Designing a nanobody against a Parabacteroides DUF6429 protein

This site on the DUF6429 domain-containing protein from unclassified Parabacteroides posed a mixed chemical problem. Glutamates, which are costly to strip of water, lay beside a loop of nonpolar and aromatic side chains, and one nanobody surface had to accommodate both.

Target sequence: MKTIDEVKRDLTLILLYLNSWEEQAHVPYRRSWKGYDFDDIDKLIEQEFISGKHTSKSISFYEEGIAKAKELAKEYGIEV

Starting nanobody: EVQLVESGGGLVQAGGSLRLSCVASGITVSTNRLAWYRQPPGNERDWVATIYLDKTFYADSVKGRFTVSRDNAKNTLYLQMNSLEPEDTATYYCWDRQNLIWGQGTLVTVSS

Every structure and binding effect described here was predicted by computer, not measured. Numbering runs sequentially along each chain rather than by an antibody scheme. Edited residues belong to the nanobody, and their contact partners to the target.

1. The first design combined V29I and L34M in CDR1 with R97Y in CDR3. Neither CDR1 residue had a stable contact, whereas Arg97 lay against target Tyr29 and Tyr62 and hydrogen-bonded to Ser60 and the Phe61 backbone. These edits seemed to leave predicted affinity lower than at the start, and were dropped. Tyr97 only grazed target Pro28 and Glu63, and nanobody Leu100 lost target Tyr29, although nanobody Arg33 gained a salt bridge to target Glu48. Losing the Arg97 contacts was the likeliest cause.

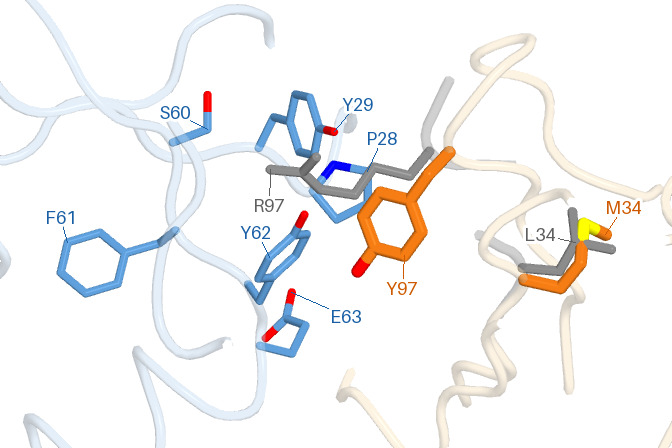
R97Y and L34M are shown with target Tyr29, Ser60, Phe61 and Tyr62, with old side chains gray, new ones orange and target residues blue. In every panel, a dashed line is a polar contact in that particular model; the text follows the consensus of the predictions, so the two can differ.

2. F57V changed a CDR2 residue resting on target Glu64, and L100W a CDR3 residue resting on target Tyr29. With both made, recognition was predicted to improve, and this became the best design so far. Val57 still touched Glu64, while Trp100 spread across target Glu23, Gln24, Val27 and Tyr29. Wider coverage of that loop may have helped, though neither edit was tested alone.

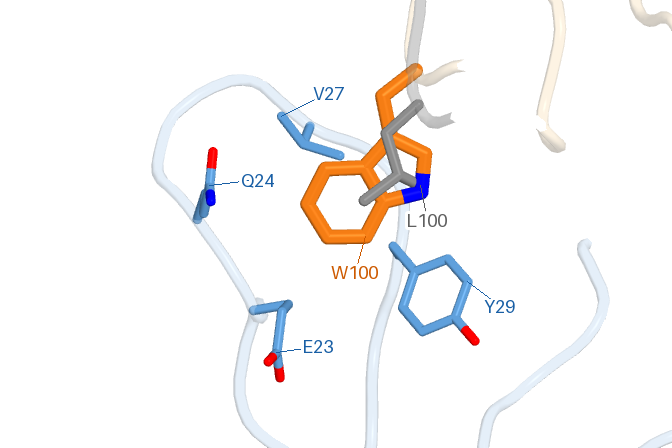
L100W is shown with target Glu23, Gln24, Val27 and Tyr29.

3. Here R33Q and R97K were examined. Arg33 in CDR1 had touched target Tyr62 and formed salt bridges with Glu63 and Glu64, while Arg97 held its original contacts. Predicted binding was greatly diminished against the best design so far. No reliable pose emerged. Glutamine lacks the charge and lysine the flat, hydrogen-bonding guanidinium group, so either loss could have mattered.

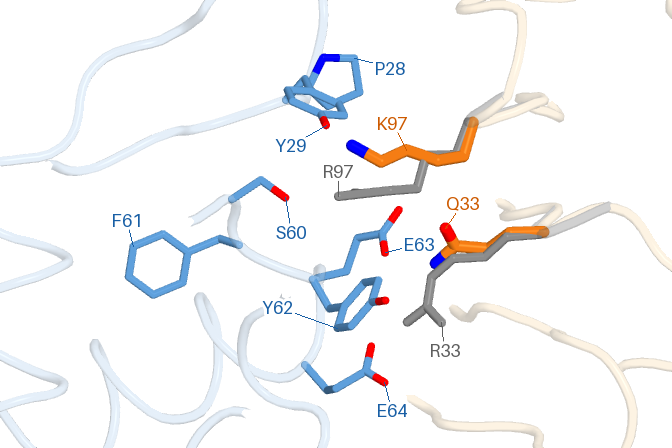
R97K and R33Q are overlaid on the earlier pose, with target Tyr29, Tyr62, Glu63 and Glu64.

4. Next came T50S in CDR2 with N99S and W100H in CDR3. Thr50 had only brushed target Glu63, Asn99 had no lasting partner, and Trp100 covered target Glu23, Gln24, Val27 and Tyr29. The edits appeared to leave computed affinity higher, and all were carried forward. Ser50 hydrogen-bonded to Glu63, Ser99 remained free, and His100 kept Val27 and Tyr29. Target Glu63 also gained a salt bridge from nanobody Arg97 and packing from Trp95, while losing its hydrogen bond to framework Tyr37. Better pairing of that carboxylate plausibly outweighed the smaller footprint on the loop.

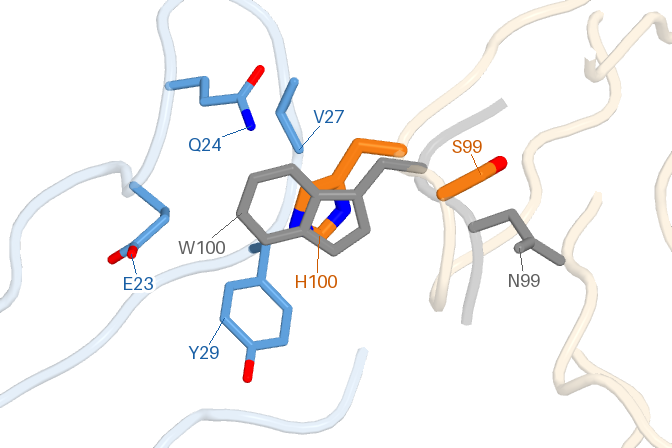
W100H and N99S are shown with target Glu23, Gln24, Val27 and Tyr29.

5. R33W replaced the arginine bridging target Glu63 and Glu64, and W95Y the CDR3 ring lying on target Val27, Pro28, Tyr29 and Glu63. With this pair, recognition was expected to deteriorate sharply. The complex could not be modelled with confidence, so the lost charge and the smaller ring at position 95 both remained suspects.

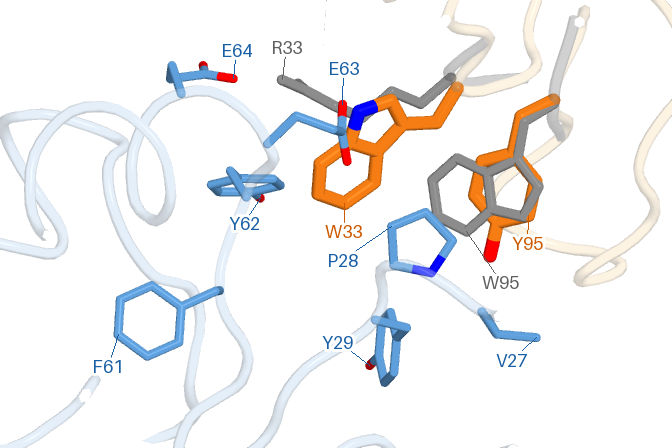
R33W and W95Y are overlaid on the earlier pose, with target Val27, Pro28, Glu63 and Glu64.

6. R97N was examined alone. Arg97 now had a salt bridge to target Glu63 besides its contacts with Tyr29, Ser60, Phe61 and Tyr62. Modelled binding was severely diminished. Asn97 merely skimmed Glu63, and nanobody Ser50 and Trp95 also lost their hold on that glutamate. This isolated the value of Arg97: a short, neutral amide apparently could supply neither its reach nor its charge.

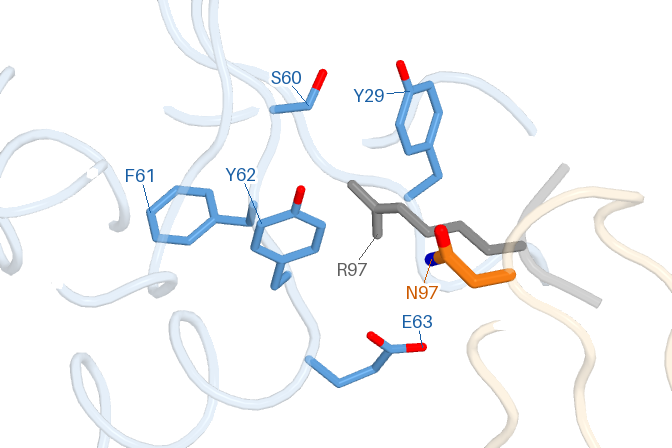
R97N is shown with target Tyr29, Ser60, Phe61, Tyr62 and Glu63.

7. R33Y and R97A changed the arginines that shared target Tyr62 and Glu63. They seemed to leave predicted affinity far below that of the best design so far. The nanobody found no dependable placement, perhaps because neither tyrosine nor alanine could offset the target's negative charge.

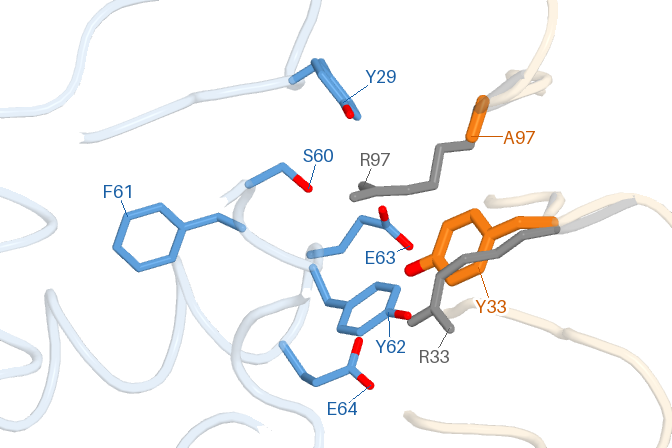
R97A and R33Y are overlaid on the earlier pose, with target Ser60, Tyr62, Glu63 and Glu64.

8. R33P and R97S replaced the same partners of target Glu63, while H100S replaced the ring on target Val27 and Tyr29. With these edits made, recognition was predicted to deteriorate greatly. The pose was too uncertain to read contacts from. Charge and packing surface were removed together, and proline may also have distorted CDR1.

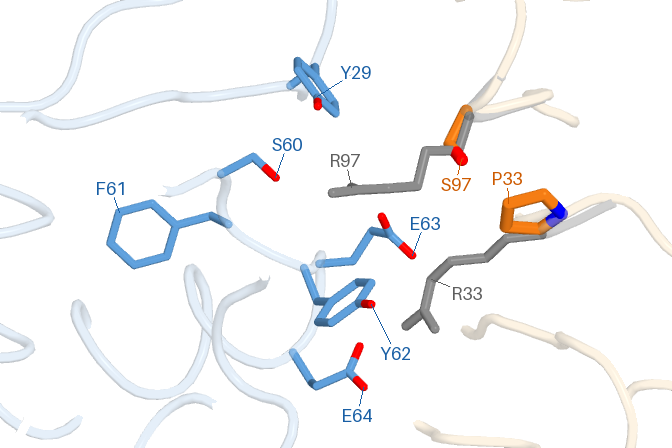
R97S and R33P are overlaid on the earlier pose, with target Tyr29, Tyr62, Glu63 and Glu64.

9. Here R97W and H100L were examined. Arg97 had engaged target Tyr29 and Ser60 through Glu63, and His100 target Val27 and Tyr29. Computed binding was much diminished. Trp97 lay against Tyr29, Tyr62 and Glu63 and hydrogen-bonded to the last, while Leu100 made no lasting contact. Target Glu63 regained its bond to nanobody Tyr37 but lost those to Arg33 and Ser50, and framework Trp47 left target Glu64. Aromatic packing seemed a poor substitute for the polar network.

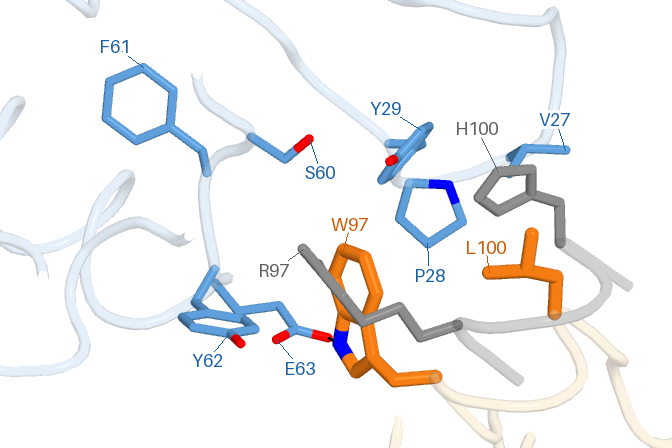
R97W and H100L are shown with target Val27, Tyr29, Tyr62 and Glu63.

10. A35T changed a CDR1 alanine that scarcely reached target Glu63, and H100Y the histidine on target Val27 and Tyr29. The pair appeared to leave predicted affinity lower, and was not kept. Thr35 met Glu63, and Tyr100 added target Glu23 and Gln24, but the hydrogen bonds from nanobody Ser50 to target Glu63 and from nanobody Arg97 to target Ser60 disappeared. The extra packing probably did not repay those losses.

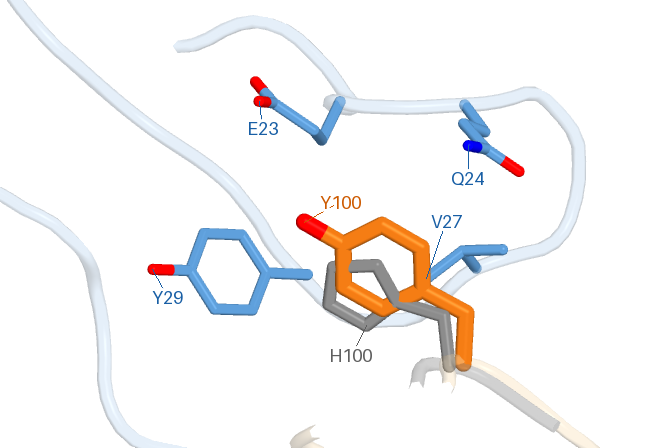
H100Y is shown with target Glu23, Gln24, Val27 and Tyr29.

11. A35V changed only that alanine at the edge of target Glu63. With this edit, recognition was predicted to improve, giving a new best design so far. Val35 settled against Glu63, which nanobody Trp95 stopped touching, and the hydrogen bonds survived. Valine likely filled spare room without disturbing its polar neighbours. The similarly shaped threonine had been tried only alongside H100Y, so the two could not be compared cleanly.

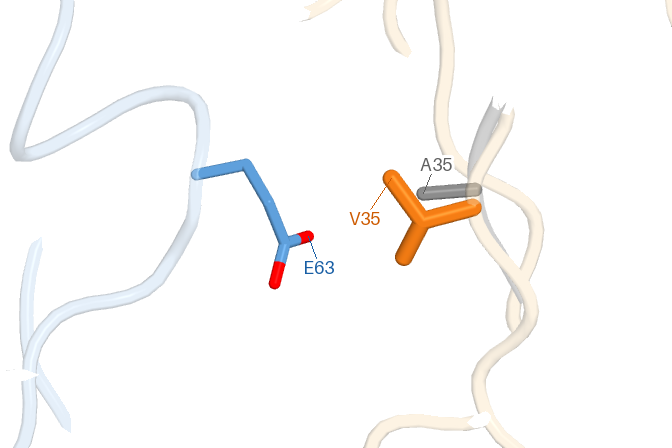
A35V is shown with target Glu63.

12. R33S and S50N were examined next. Arg33 had paired with target Glu63 and Glu64, and Ser50 had hydrogen-bonded to Glu63. Predicted binding was greatly diminished relative to the Val35 design. No trustworthy pose was found even with nanobody Arg97 retained, suggesting that this arginine could not compensate for the edits.

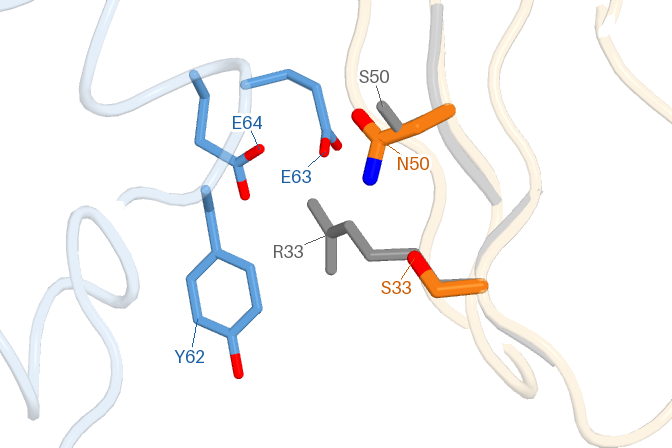
R33S and S50N are overlaid on the earlier pose, with target Tyr62, Glu63 and Glu64.

13. S50R and K55H both lay in CDR2, where Ser50 bonded to target Glu63 and Lys55 formed a salt bridge with target Glu48. They seemed to leave modelled affinity far lower. Arg50 formed salt bridges with target Glu48 and Glu64, and His55 hydrogen-bonded to Glu48. However, nanobody Arg33 traded its salt bridges for a hydrogen bond to target Tyr62, and framework Trp47 lost target Ala67. The added arginine may have displaced a better-placed one.

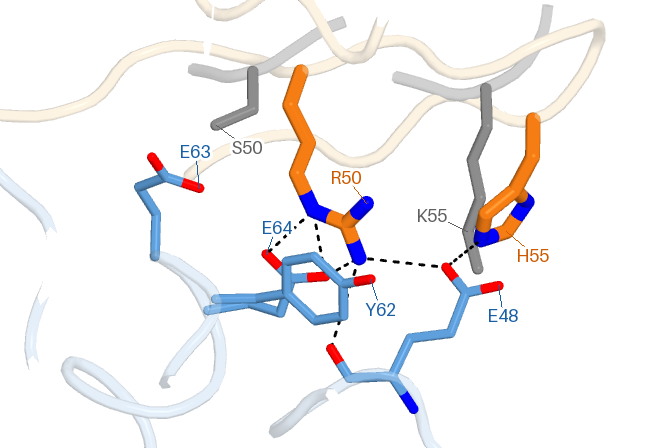
S50R and K55H are shown with target Glu48, Tyr62, Glu63 and Glu64.

14. S50K and K55F changed the same partners of target Glu63 and Glu48. With both in place, recognition was expected to deteriorate steeply. The binding geometry was unresolved. Lysine may have been too long for position 50, and phenylalanine offered Glu48 no countercharge.

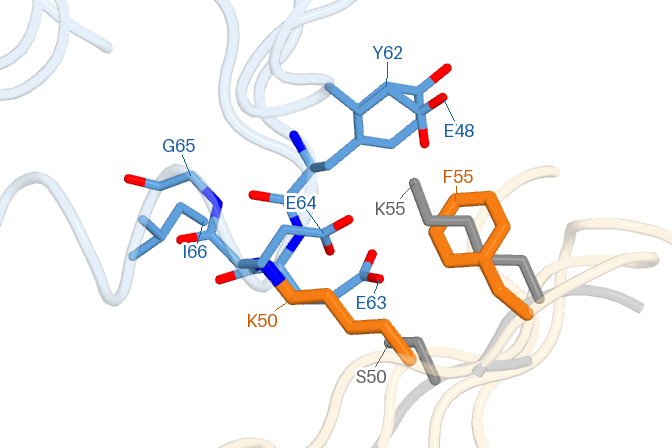
K55F and S50K are overlaid on the earlier pose, with target Glu48, Tyr62, Glu63 and Glu64.

15. R97W and H100L were examined again, now with Val35 present. Arg97 still engaged target Tyr29 and Ser60 through Glu63, and His100 target Val27 and Tyr29. Predicted binding was heavily diminished. This time Leu100 kept the histidine's contacts, while Trp97 rested on Tyr29, Ser60 and Tyr62 without hydrogen bonds, and nanobody Arg33 lost its bridge to target Glu63. That pointed toward position 97 as the main cause.

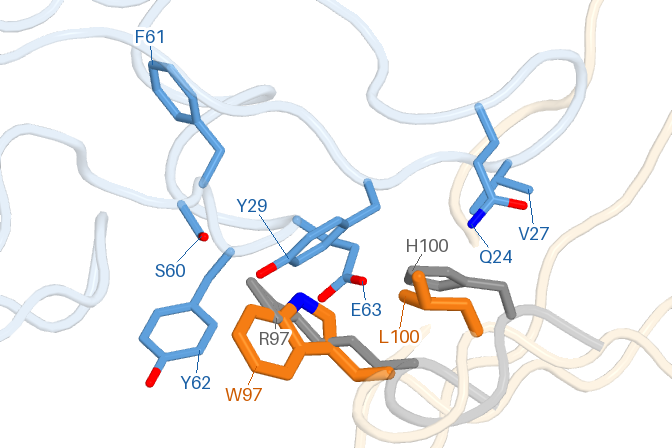
R97W and H100L are shown with target Val27, Tyr29, Ser60 and Tyr62.

16. R33W, S50D and R97Q each replaced a polar partner of target Glu63. They appeared to leave computed affinity far lower than in the best design so far. No convincing pose resulted. Removing positive charges while adding a carboxylate presumably made the surface repel the target's glutamates.

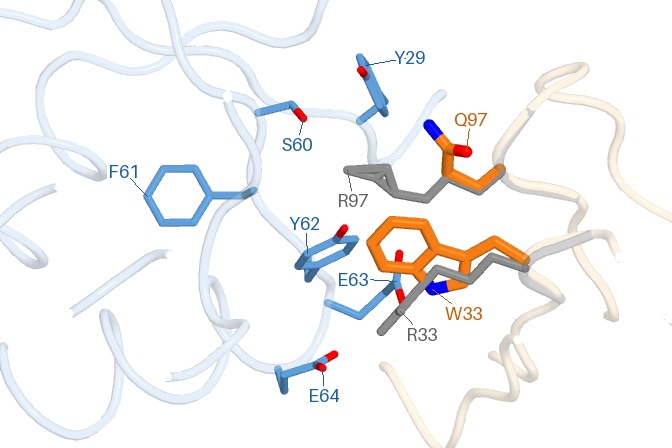
R97Q and R33W are overlaid on the earlier pose, with target Tyr29, Tyr62, Glu63 and Glu64.

The best overall was design 11, predicted to bind far better than the start. It carried A35V, T50S, F57V, N99S and L100H, the last by way of tryptophan.

Final nanobody: EVQLVESGGGLVQAGGSLRLSCVASGITVSTNRLVWYRQPPGNERDWVASIYLDKTVYADSVKGRFTVSRDNAKNTLYLQMNSLEPEDTATYYCWDRQSHIWGQGTLVTVSS

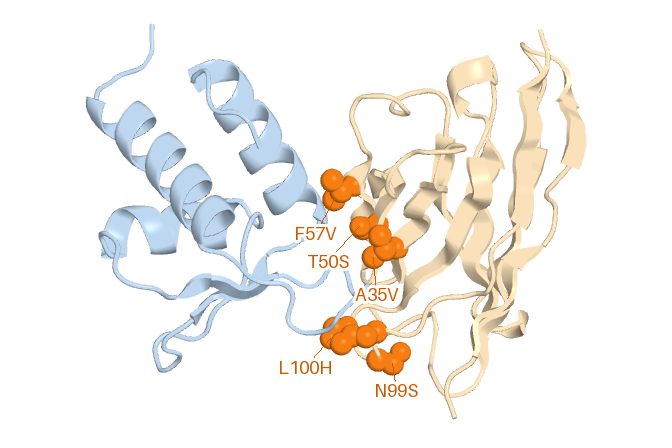
The whole final complex is shown with the target pale blue, the nanobody pale orange and side chains that differ from the start as orange spheres.

Above all, the predictions favored well-placed positive charge around target Glu63 and Glu64. Nanobody Arg97 had the clearest support, combining a salt bridge, hydrogen bonds to the target's strand and packing against tyrosines. Nanobody Arg33 was never edited alone, but every design lacking it lost a reliable pose. Nearby, the predictions favored a compact nonpolar valine at nanobody position 35 and, on evidence from combined edits, a small hydrogen-bonding serine at 50 and a lysine at 55 facing target Glu48.

Against the target's Val27, Pro28 and Tyr29, the favored design presented the rings of Tyr37, Trp95, His100 and Trp102, although a larger ring at 100 was no guarantee of improvement. The predictions argued against replacing either arginine, against long or acidic side chains at position 50 in the combinations tried, and against gaining contact area at the expense of the polar network around target Glu63.